Nanobody side chains against a Rhodobacterales monooxygenase

How does a binder cover greasy side chains while also satisfying the charges and exposed backbone around them? That is the problem posed by this helix-and-strand surface of an antibiotic biosynthesis monooxygenase from Rhodobacterales. All structures and outcomes here come from comparing computed predictions, and none is measured.

The target sequence: MYVVTVSLTAVAGRAAELRAVLAENAARSVADEPGCRRFDVCETEGAPGRFFLYELYDDRAAFDSHLATPHYAVFRDRSAALVQDKEVQTHVLDPR

The starting nanobody: QVKLEESGGGLVQAGGSLRLSCAASGRTDSLIWMGWFRQTPGKERELVAAIVMSNGATHYADSVKGRFTISRDNAKSTVYLQMNSLKPEDTAVYYCAADAYGSRREYWGPGTQVTVSS

Folding the sequences together gives this model.
Amino acid sequence: MYVVTVSLTAVAGRAAELRAVLAENAARSVADEPGCRRFDVCETEGAPGRFFLYELYDDRAAFDSHLATPHYAVFRDRSAALVQDKEVQTHVLDPR
Amino acid sequence: QVKLEESGGGLVQAGGSLRLSCAASGRTDSLIWMGWFRQTPGKERELVAAIVMSNGATHYADSVKGRFTISRDNAKSTVYLQMNSLKPEDTAVYYCAADAYGSRREYWGPGTQVTVSS
């Protein structure tokens, strides 16, 4: 399985908007993408406006398909003004 | 690190065409997607078009579908925006943007002005 982790920091005063945009993308990803097994949105304890995403896909091709979805396109558009910092990393899940 | 530089902006008559280029340099093998946003004064940037680097999938804003085409040159890590049938409403600063694995931020170019006169 293929794991994507994302750390995001919202622009000051825009955290609630970013939360809403992240929640919608997460819900649509799980509902509409057969290859998306899990999409967690976490708010970092003690750090308002900091988010961590854990995304689980069948494989790399499933993640590539996620990037081509209409709901990801909406997320890309709406998040552009809301995100101060963003780091995307990828991992191969240990099958054990 | 990735650095983005736009070119090809300028003044054009309504109904005309313009081609924007965005050259990426640095760790370009880590690019997830590249795309174009545009901004008019007093408004937030809006997505115009994007291309997924791994599979070439494209997305367009409804306002530009059928008129604009995003493409890429795989050999050069360069993305193009062909803008046809330009309207005064397309007047904006156009920014190249990219996301990359392992980076701490989305990357943005300095922007290029496109002005469509009637």
């Amino acid at each position: 399985m293929y794991v994507v982790t994302v750390s995001l920091t919202a622009v000051a005063g825009r955290a609630a908007e970013l939360r809403a945009v992240l929640a919608e993308n997460a819900a649509r990803s799980v509902a509409d993408e057969p290859g998306c097994r899990r999409f967690d949105v976490c708010e970092t304890e003690g750090a308002p406006g900091r988010f961590f995403l854990y995304e689980l896909y069948d494989d790399r091709a499933a993640f590539d398909s996620h990037l081509a979805t209409p709901h990801y396109a909406v997320f890309r558009d709406r998040s552009a003004a809301l995100v101060q910092d963003k780091e995307v990393q990828t991992h191969v899940l240990d099958p054990r | 690190q990735v650095k983005l530089e736009e070119s090809g902006g300028g003044l054009v008559q309504a109904g005309g065409s313009l081609r924007l280029s965005c050259a990426a340099s640095g760790r370009t093998d880590s690019l997830i997607w590249m795309g174009w946003f545009r901004q008019t004064p007093g408004k937030e940037r809006e997505l115009v078009a994007a291309i997924v680097m791994s599979n070439g999938a494209t997305h367009y804003a409804d306002s530009v579908k059928g008129r604009f085409t995003i493409s890429r040159d795989n050999a050069k890590s360069t993305v193009y925006l062909q803008m046809n049938s330009l309207k005064p409403e397309d007047t904006a600063v156009y920014y190249c943007a990219a996301d990359a694995y392992g980076s701490r931020r989305e990357y943005w170019g300095p922007g290029t002005q496109v002005t469509v006169s009637s």

Residues are numbered sequentially along each chain, not by an antibody scheme. Each trial changes one nanobody residue in the parent, the best design so far.

Q: Is predicted binding enhanced by changing glycine 102 to threonine?

A: No, greatly diminished. This CDR3 glycine makes a backbone-to-backbone hydrogen bond with Val88, on a target strand. The variant cannot be placed reliably; perhaps threonine, which branches close to the backbone, crowds that pairing.

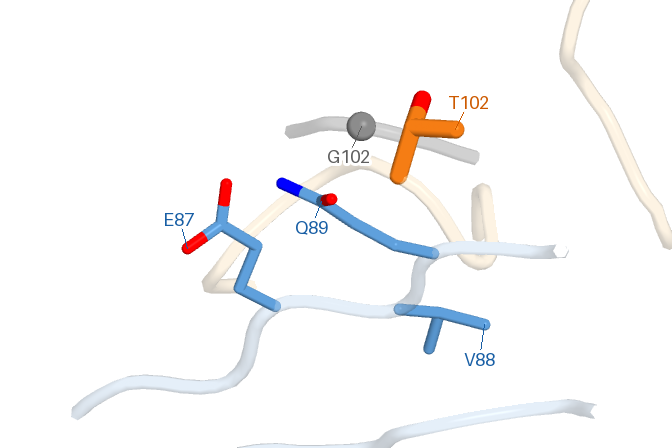
Glycine 102 (gray) to threonine (orange), overlaid on the parent's pose, with target Glu87, Val88 and Gln89 (blue). Only one of the repeated predictions is pictured each time, with dashes for its possible hydrogen bonds; the text follows the consensus of the predictions, so the two can differ.

Q: Does the serine 54 to tyrosine variant hold the target more tightly?

A: Seemingly not; its predicted grip loosens sharply. The small CDR2 serine hydrogen-bonds to Asp64 on a target helix. Tyrosine yields no trustworthy complex, possibly because its hydroxyl sits too far out to replace that bond.

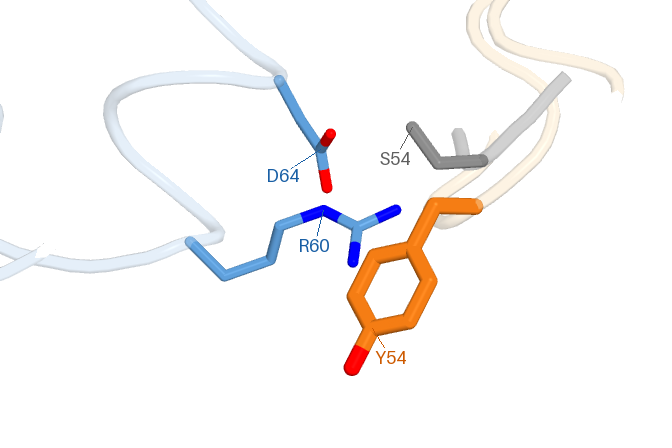
Serine 54 to tyrosine, with target Arg60 and Asp64.

Q: What verdict would you give valine 52 to isoleucine?

A: Unfavourable; predicted binding falls steeply. Valine, in CDR2, rests against target Leu67. Isoleucine adds only a methylene group, yet the docking becomes uncertain, which suggests there is little spare room.

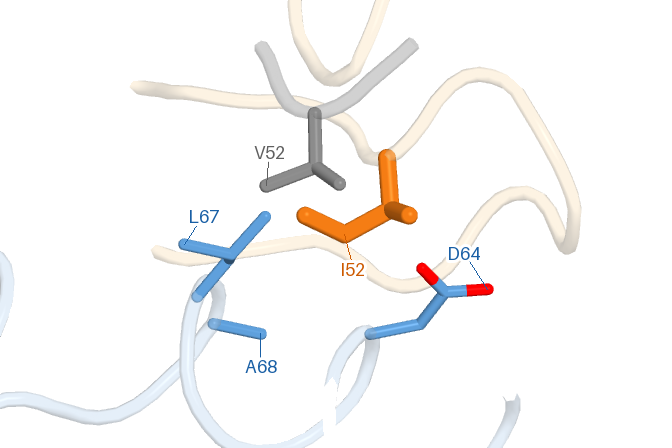
Valine 52 to isoleucine, with target Asp64, Leu67 and Ala68.

Q: Would asparagine 55 to lysine make a stronger or weaker binder?

A: Much weaker, by prediction. The CDR2 asparagine hydrogen-bonds to the backbone of target Asp64. No dependable arrangement emerges with lysine, whose long, charged chain may be a poor substitute for a compact amide.

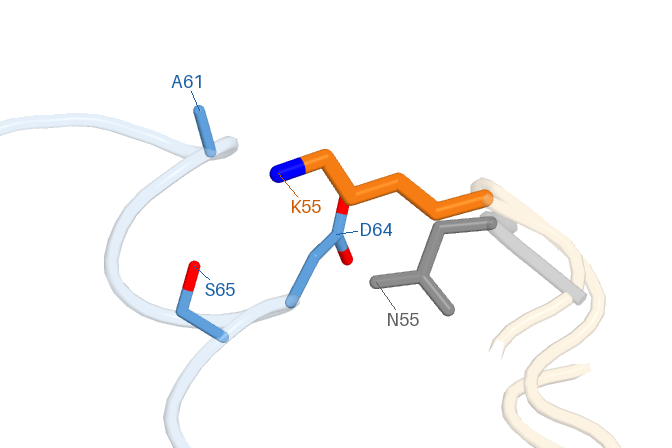
Asparagine 55 to lysine, with target Ala61, Asp64 and Ser65.

Q: Is modelled binding enhanced by tryptophan 33 to lysine?

A: No, severely diminished. The CDR1 tryptophan lies against target Tyr72 and Arg76 and hydrogen-bonds to that tyrosine. The variant's placement is unresolved, plausibly because it removes a broad ring and brings positive charge toward the arginine.

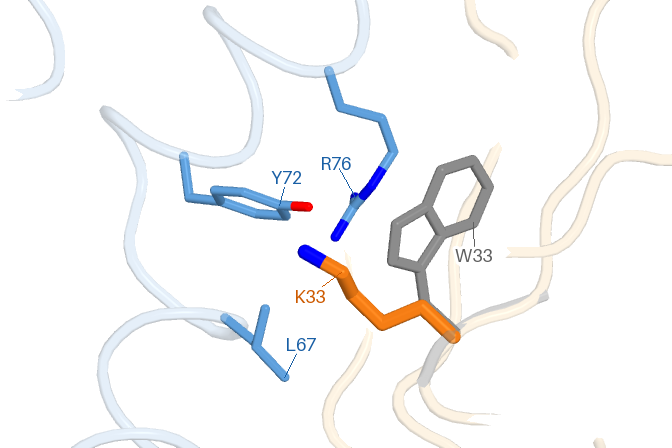
Tryptophan 33 to lysine, overlaid on the parent's pose, with target Leu67, Tyr72 and Arg76.

Q: Does alanine 57 to proline tighten the hold?

A: Seemingly not; the computed grip is far looser. This CDR2 alanine touches target Ala68, whereas the proline variant has no reliable fit. Proline restricts the backbone and removes its amide hydrogen, which could distort the loop.

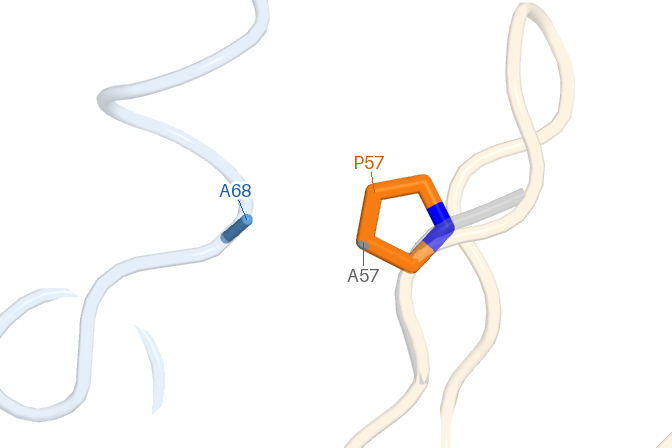
Alanine 57 to proline, overlaid on the parent's pose, with target Ala68.

Q: What is the verdict on serine 54 to isoleucine?

A: Unfavourable; expected binding drops heavily. Isoleucine's side chain cannot reproduce serine's hydrogen bond to target Asp64, and no credible complex results. Hydrocarbon beside a carboxylate is probably a poor exchange.

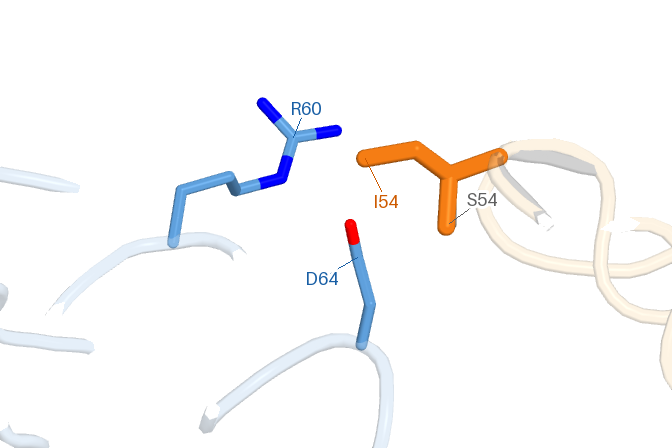
Serine 54 to isoleucine, overlaid on the parent's pose, with target Arg60 and Asp64.

Q: With serine 54 to aspartate, is the binder stronger or weaker?

A: Far weaker in the prediction, with its position in doubt. An acid replaces the hydrogen-bond partner of target Asp64 and may repel it. Taken together, the changes here suggest a need for something small, neutral and polar.

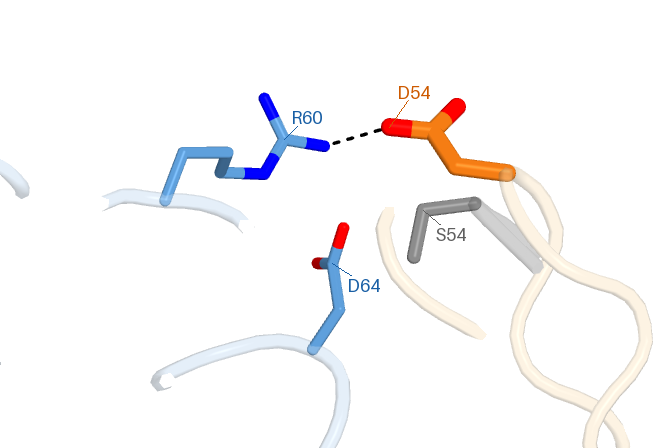
Serine 54 to aspartate, with target Arg60 and Asp64.

Q: Does alanine 57 to serine enhance predicted binding?

A: No, it diminishes it greatly. Alanine meets target Ala68, while the serine variant cannot be confidently docked. Since proline also fares badly, this spot may prefer a small nonpolar group on an ordinary backbone.

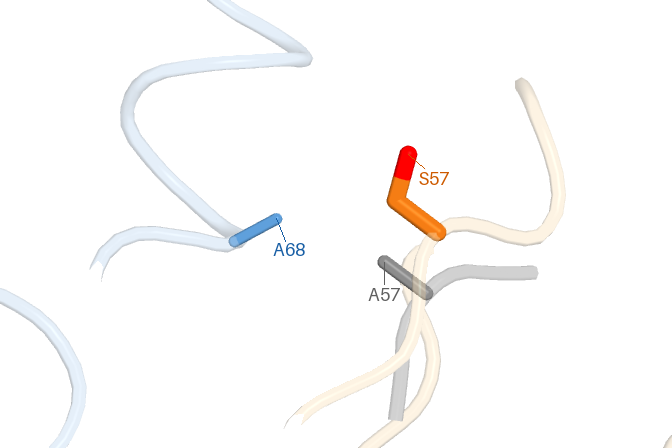
Alanine 57 to serine, with target Ala68.

Q: Does the histidine 59 to phenylalanine variant hold on more tightly?

A: Seemingly not; its modelled grip slackens drastically. The CDR2 histidine leans on Ala73 in a target helix. Phenylalanine keeps a ring but gives no settled complex, hinting that histidine's polarity or smaller size matters.

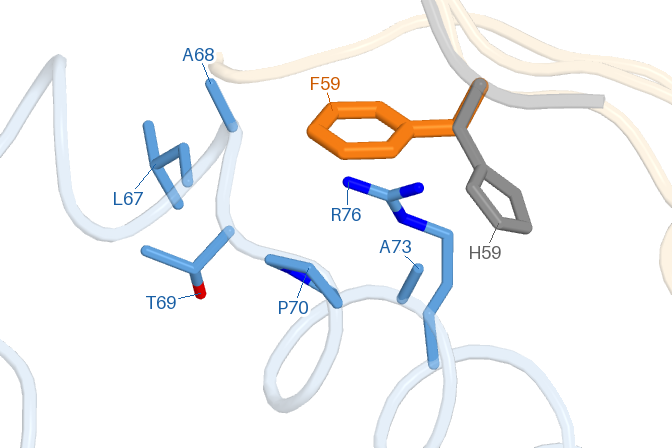
Histidine 59 to phenylalanine, overlaid on the parent's pose, with target residues including Pro70, Ala73 and Arg76.

Q: How would you judge histidine 59 to tryptophan?

A: Unfavourable; computed binding goes far down. The contact with target Ala73 gives way to an uncertain placement. As with phenylalanine, the ring may be too large or too greasy.

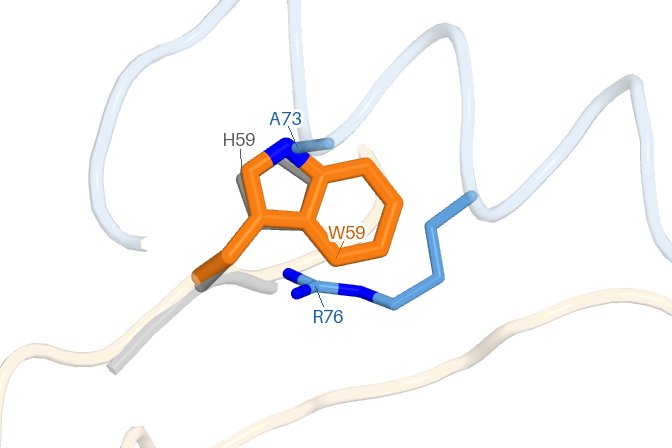
Histidine 59 to tryptophan, with target Ala73 and Arg76.

Q: Would you call the tyrosine 101 to methionine variant stronger or weaker?

A: Weaker, as modelled. The CDR3 tyrosine covers target Phe63, Val88 and Thr90. Methionine keeps Phe63 and Thr90 but misses Val88, and binder Asn55 loses its bond to the target's Asp64 backbone. A flexible chain apparently fills this patch less well than a ring.

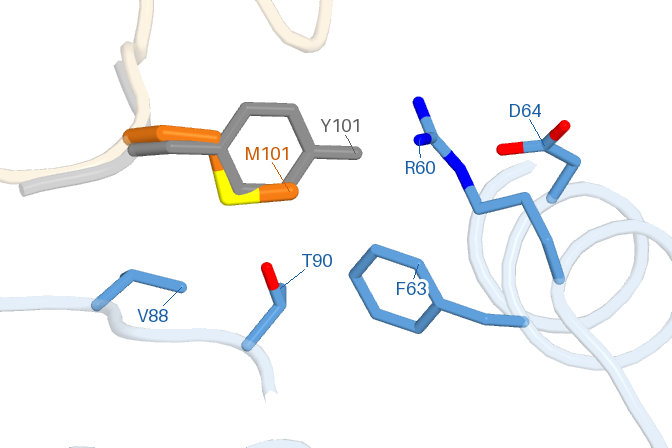
Tyrosine 101 to methionine, with target Phe63, Asp64, Val88 and Thr90.

Q: Is predicted binding enhanced by glycine 102 to asparagine?

A: Yes, enhanced, and this variant becomes the parent. The backbone hydrogen bond with target Val88 is present before and after, so the contacts do not explain the gain. Asparagine may steady the loop without threonine's branching next to the backbone.

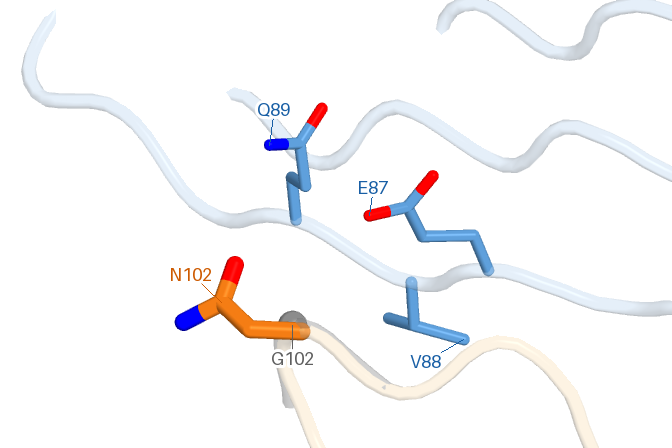
Glycine 102 to asparagine, with target Glu87, Val88 and Gln89.

Q: Does tyrosine 101 to phenylalanine give a tighter hold?

A: Seemingly not; the predicted grip loosens. Either ring contacts target Phe63, Val88 and Thr90, but binder Ala57 parts from target Ala68. Removing the hydroxyl may shift how this parent sits.

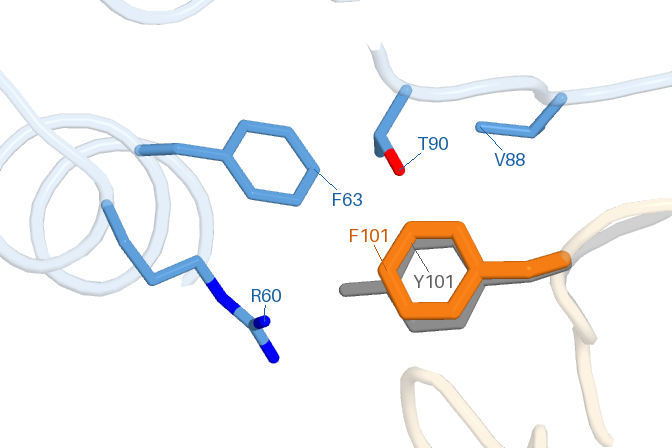
Tyrosine 101 to phenylalanine, with target Arg60, Phe63, Val88 and Thr90.

Q: What verdict does alanine 50 to glutamate earn?

A: Unfavourable; modelled binding plunges. This CDR2 position keeps its contact with target Arg76 and adds a salt bridge to it. However, binder Trp33 loses its hydrogen bond and packing with target Tyr72, and binder Leu47 leaves Arg76. The charge pair seems to cost more in disturbed neighbours than it returns.

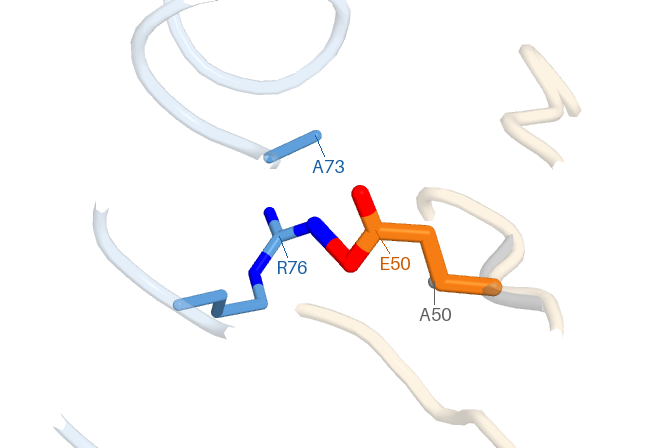
Alanine 50 to glutamate, with target Ala73 and Arg76.

Q: Does serine 103 to isoleucine make a stronger or weaker binder?

A: Neither; predicted binding is comparable, and the parent stays. Both CDR3 residues only graze target Lys86, Glu87 and Val88. Elsewhere, binder Ile32 trades target Val88 for Phe63, binder Leu47 trades target Arg76 for Ala73, and binder Val52 gains target Ala68. Binder Trp33 loses its hydrogen bond to target Tyr72. These shifts may roughly cancel.

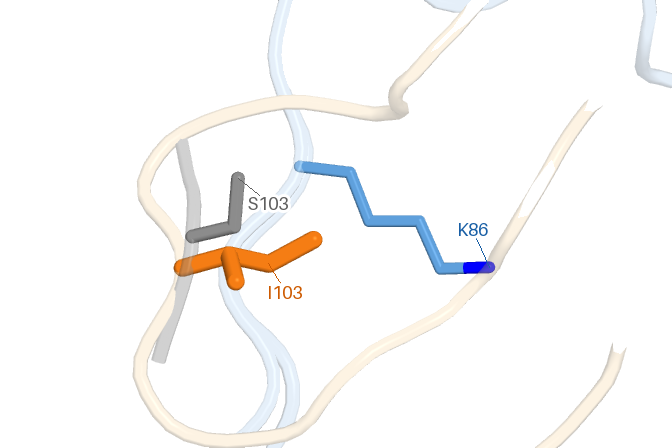
Serine 103 to isoleucine, with target Lys86.

Q: Is computed binding enhanced by isoleucine 32 to tyrosine?

A: Yes, enhanced, and the change joins Asn102 in the parent. This CDR1 position retains target Leu67 and Val88 and now reaches Phe63, so the ring probably fills the hydrophobic patch better. Binder Leu47 and Val52 gain target Ala73 and Ala68 respectively, and binder Asp99 replaces Trp33 as hydrogen-bond partner of target Tyr72. Binder Leu47 and Ala50 lose touch with target Arg76.

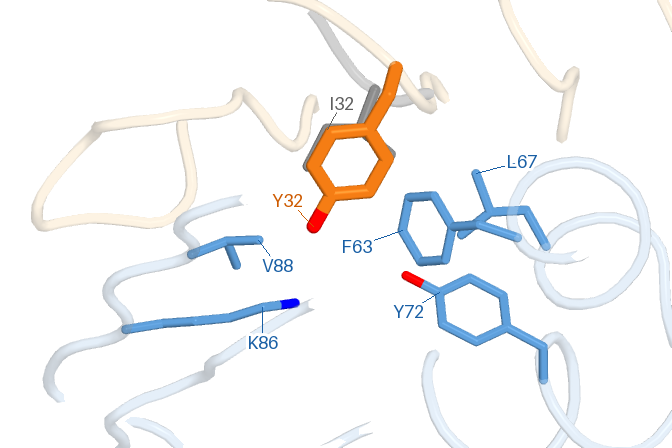
Isoleucine 32 to tyrosine, with target Phe63, Leu67, Tyr72 and Val88.

Q: In this parent, does tyrosine 101 to phenylalanine give a tighter hold?

A: Seemingly yes; predicted binding improves, and the change is kept. With Tyr32 in the binder, Tyr101 contacts only target Thr90, whereas phenylalanine also reaches Arg60, Phe63 and Val88. The same change is unfavourable alongside Ile32, so Tyr32 appears to alter which ring fits their shared patch.

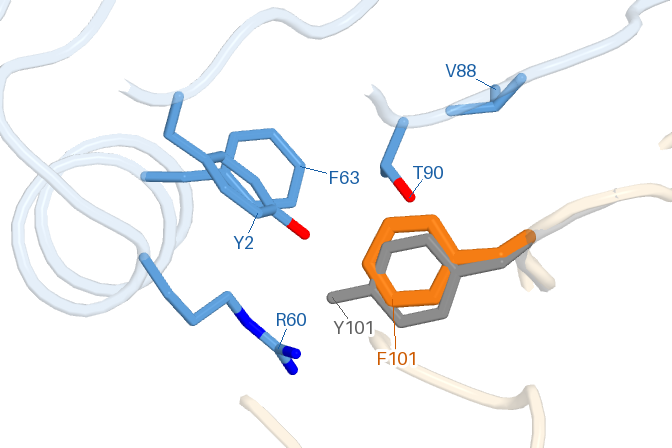
Tyrosine 101 to phenylalanine, with target Tyr2, Arg60, Phe63, Val88 and Thr90.

Q: What verdict would you give tyrosine 32 to valine?

A: Unfavourable; predicted binding falls a long way. Valine keeps target Leu67 but loses Phe63 and Val88, presumably for lack of reach. Binder Ser103 gains a backbone bond with target Val88 and binder Arg104 meets target Glu87, while binder Glu106 leaves target Val83. The added strand contacts apparently cannot make up for the ring.

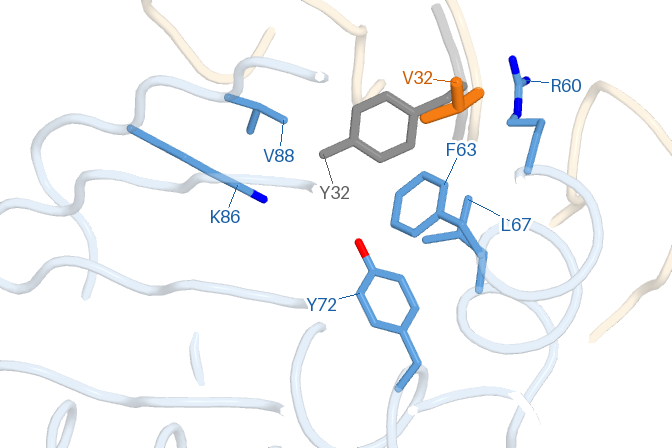
Tyrosine 32 to valine, with target Phe63, Leu67 and Val88.

The best design combines glycine 102 to asparagine, isoleucine 32 to tyrosine and tyrosine 101 to phenylalanine. It is predicted to bind far better than the starting nanobody, with a confidently modelled interface.

Its sequence: QVKLEESGGGLVQAGGSLRLSCAASGRTDSLYWMGWFRQTPGKERELVAAIVMSNGATHYADSVKGRFTISRDNAKSTVYLQMNSLKPEDTAVYYCAADAFNSRREYWGPGTQVTVSS

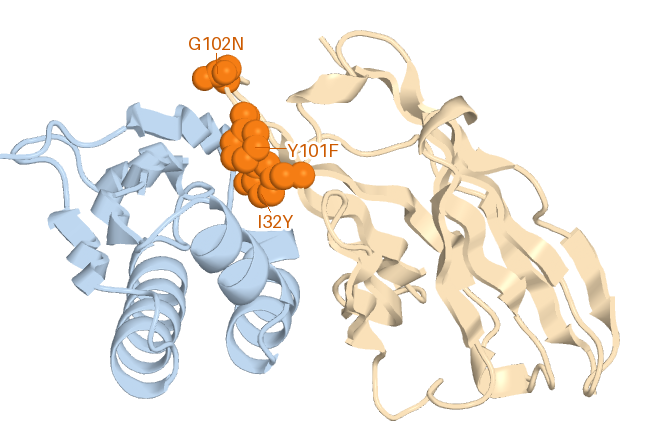
The final complex, with the target pale blue, the binder pale orange and side chains that differ from the start as orange spheres.

The predictions favour aromatic cover of target Phe63 and Val88, supplied by binder Tyr32 and, once that is present, Phe101. Binder Asn102 and Arg105 pair through their backbones with the target strand at Val88 and Lys86. Acidic binder side chains meet the target's positive charges: Asp99 and Glu106 bridge to Arg76 and Lys86, and Glu44 to Arg14. Binder Trp33 and the framework residues Phe37, Leu47 and Trp108 lay large nonpolar surfaces against the target helices.

In CDR2, at least in the parents tested, the predictions favour keeping the compact Ala50, Val52 and Ala57 and the polar Ser54, Asn55 and His59. They disfavour added bulk or charge in that region, lysine at 33, threonine at 102, methionine at 101 and a short side chain at 32.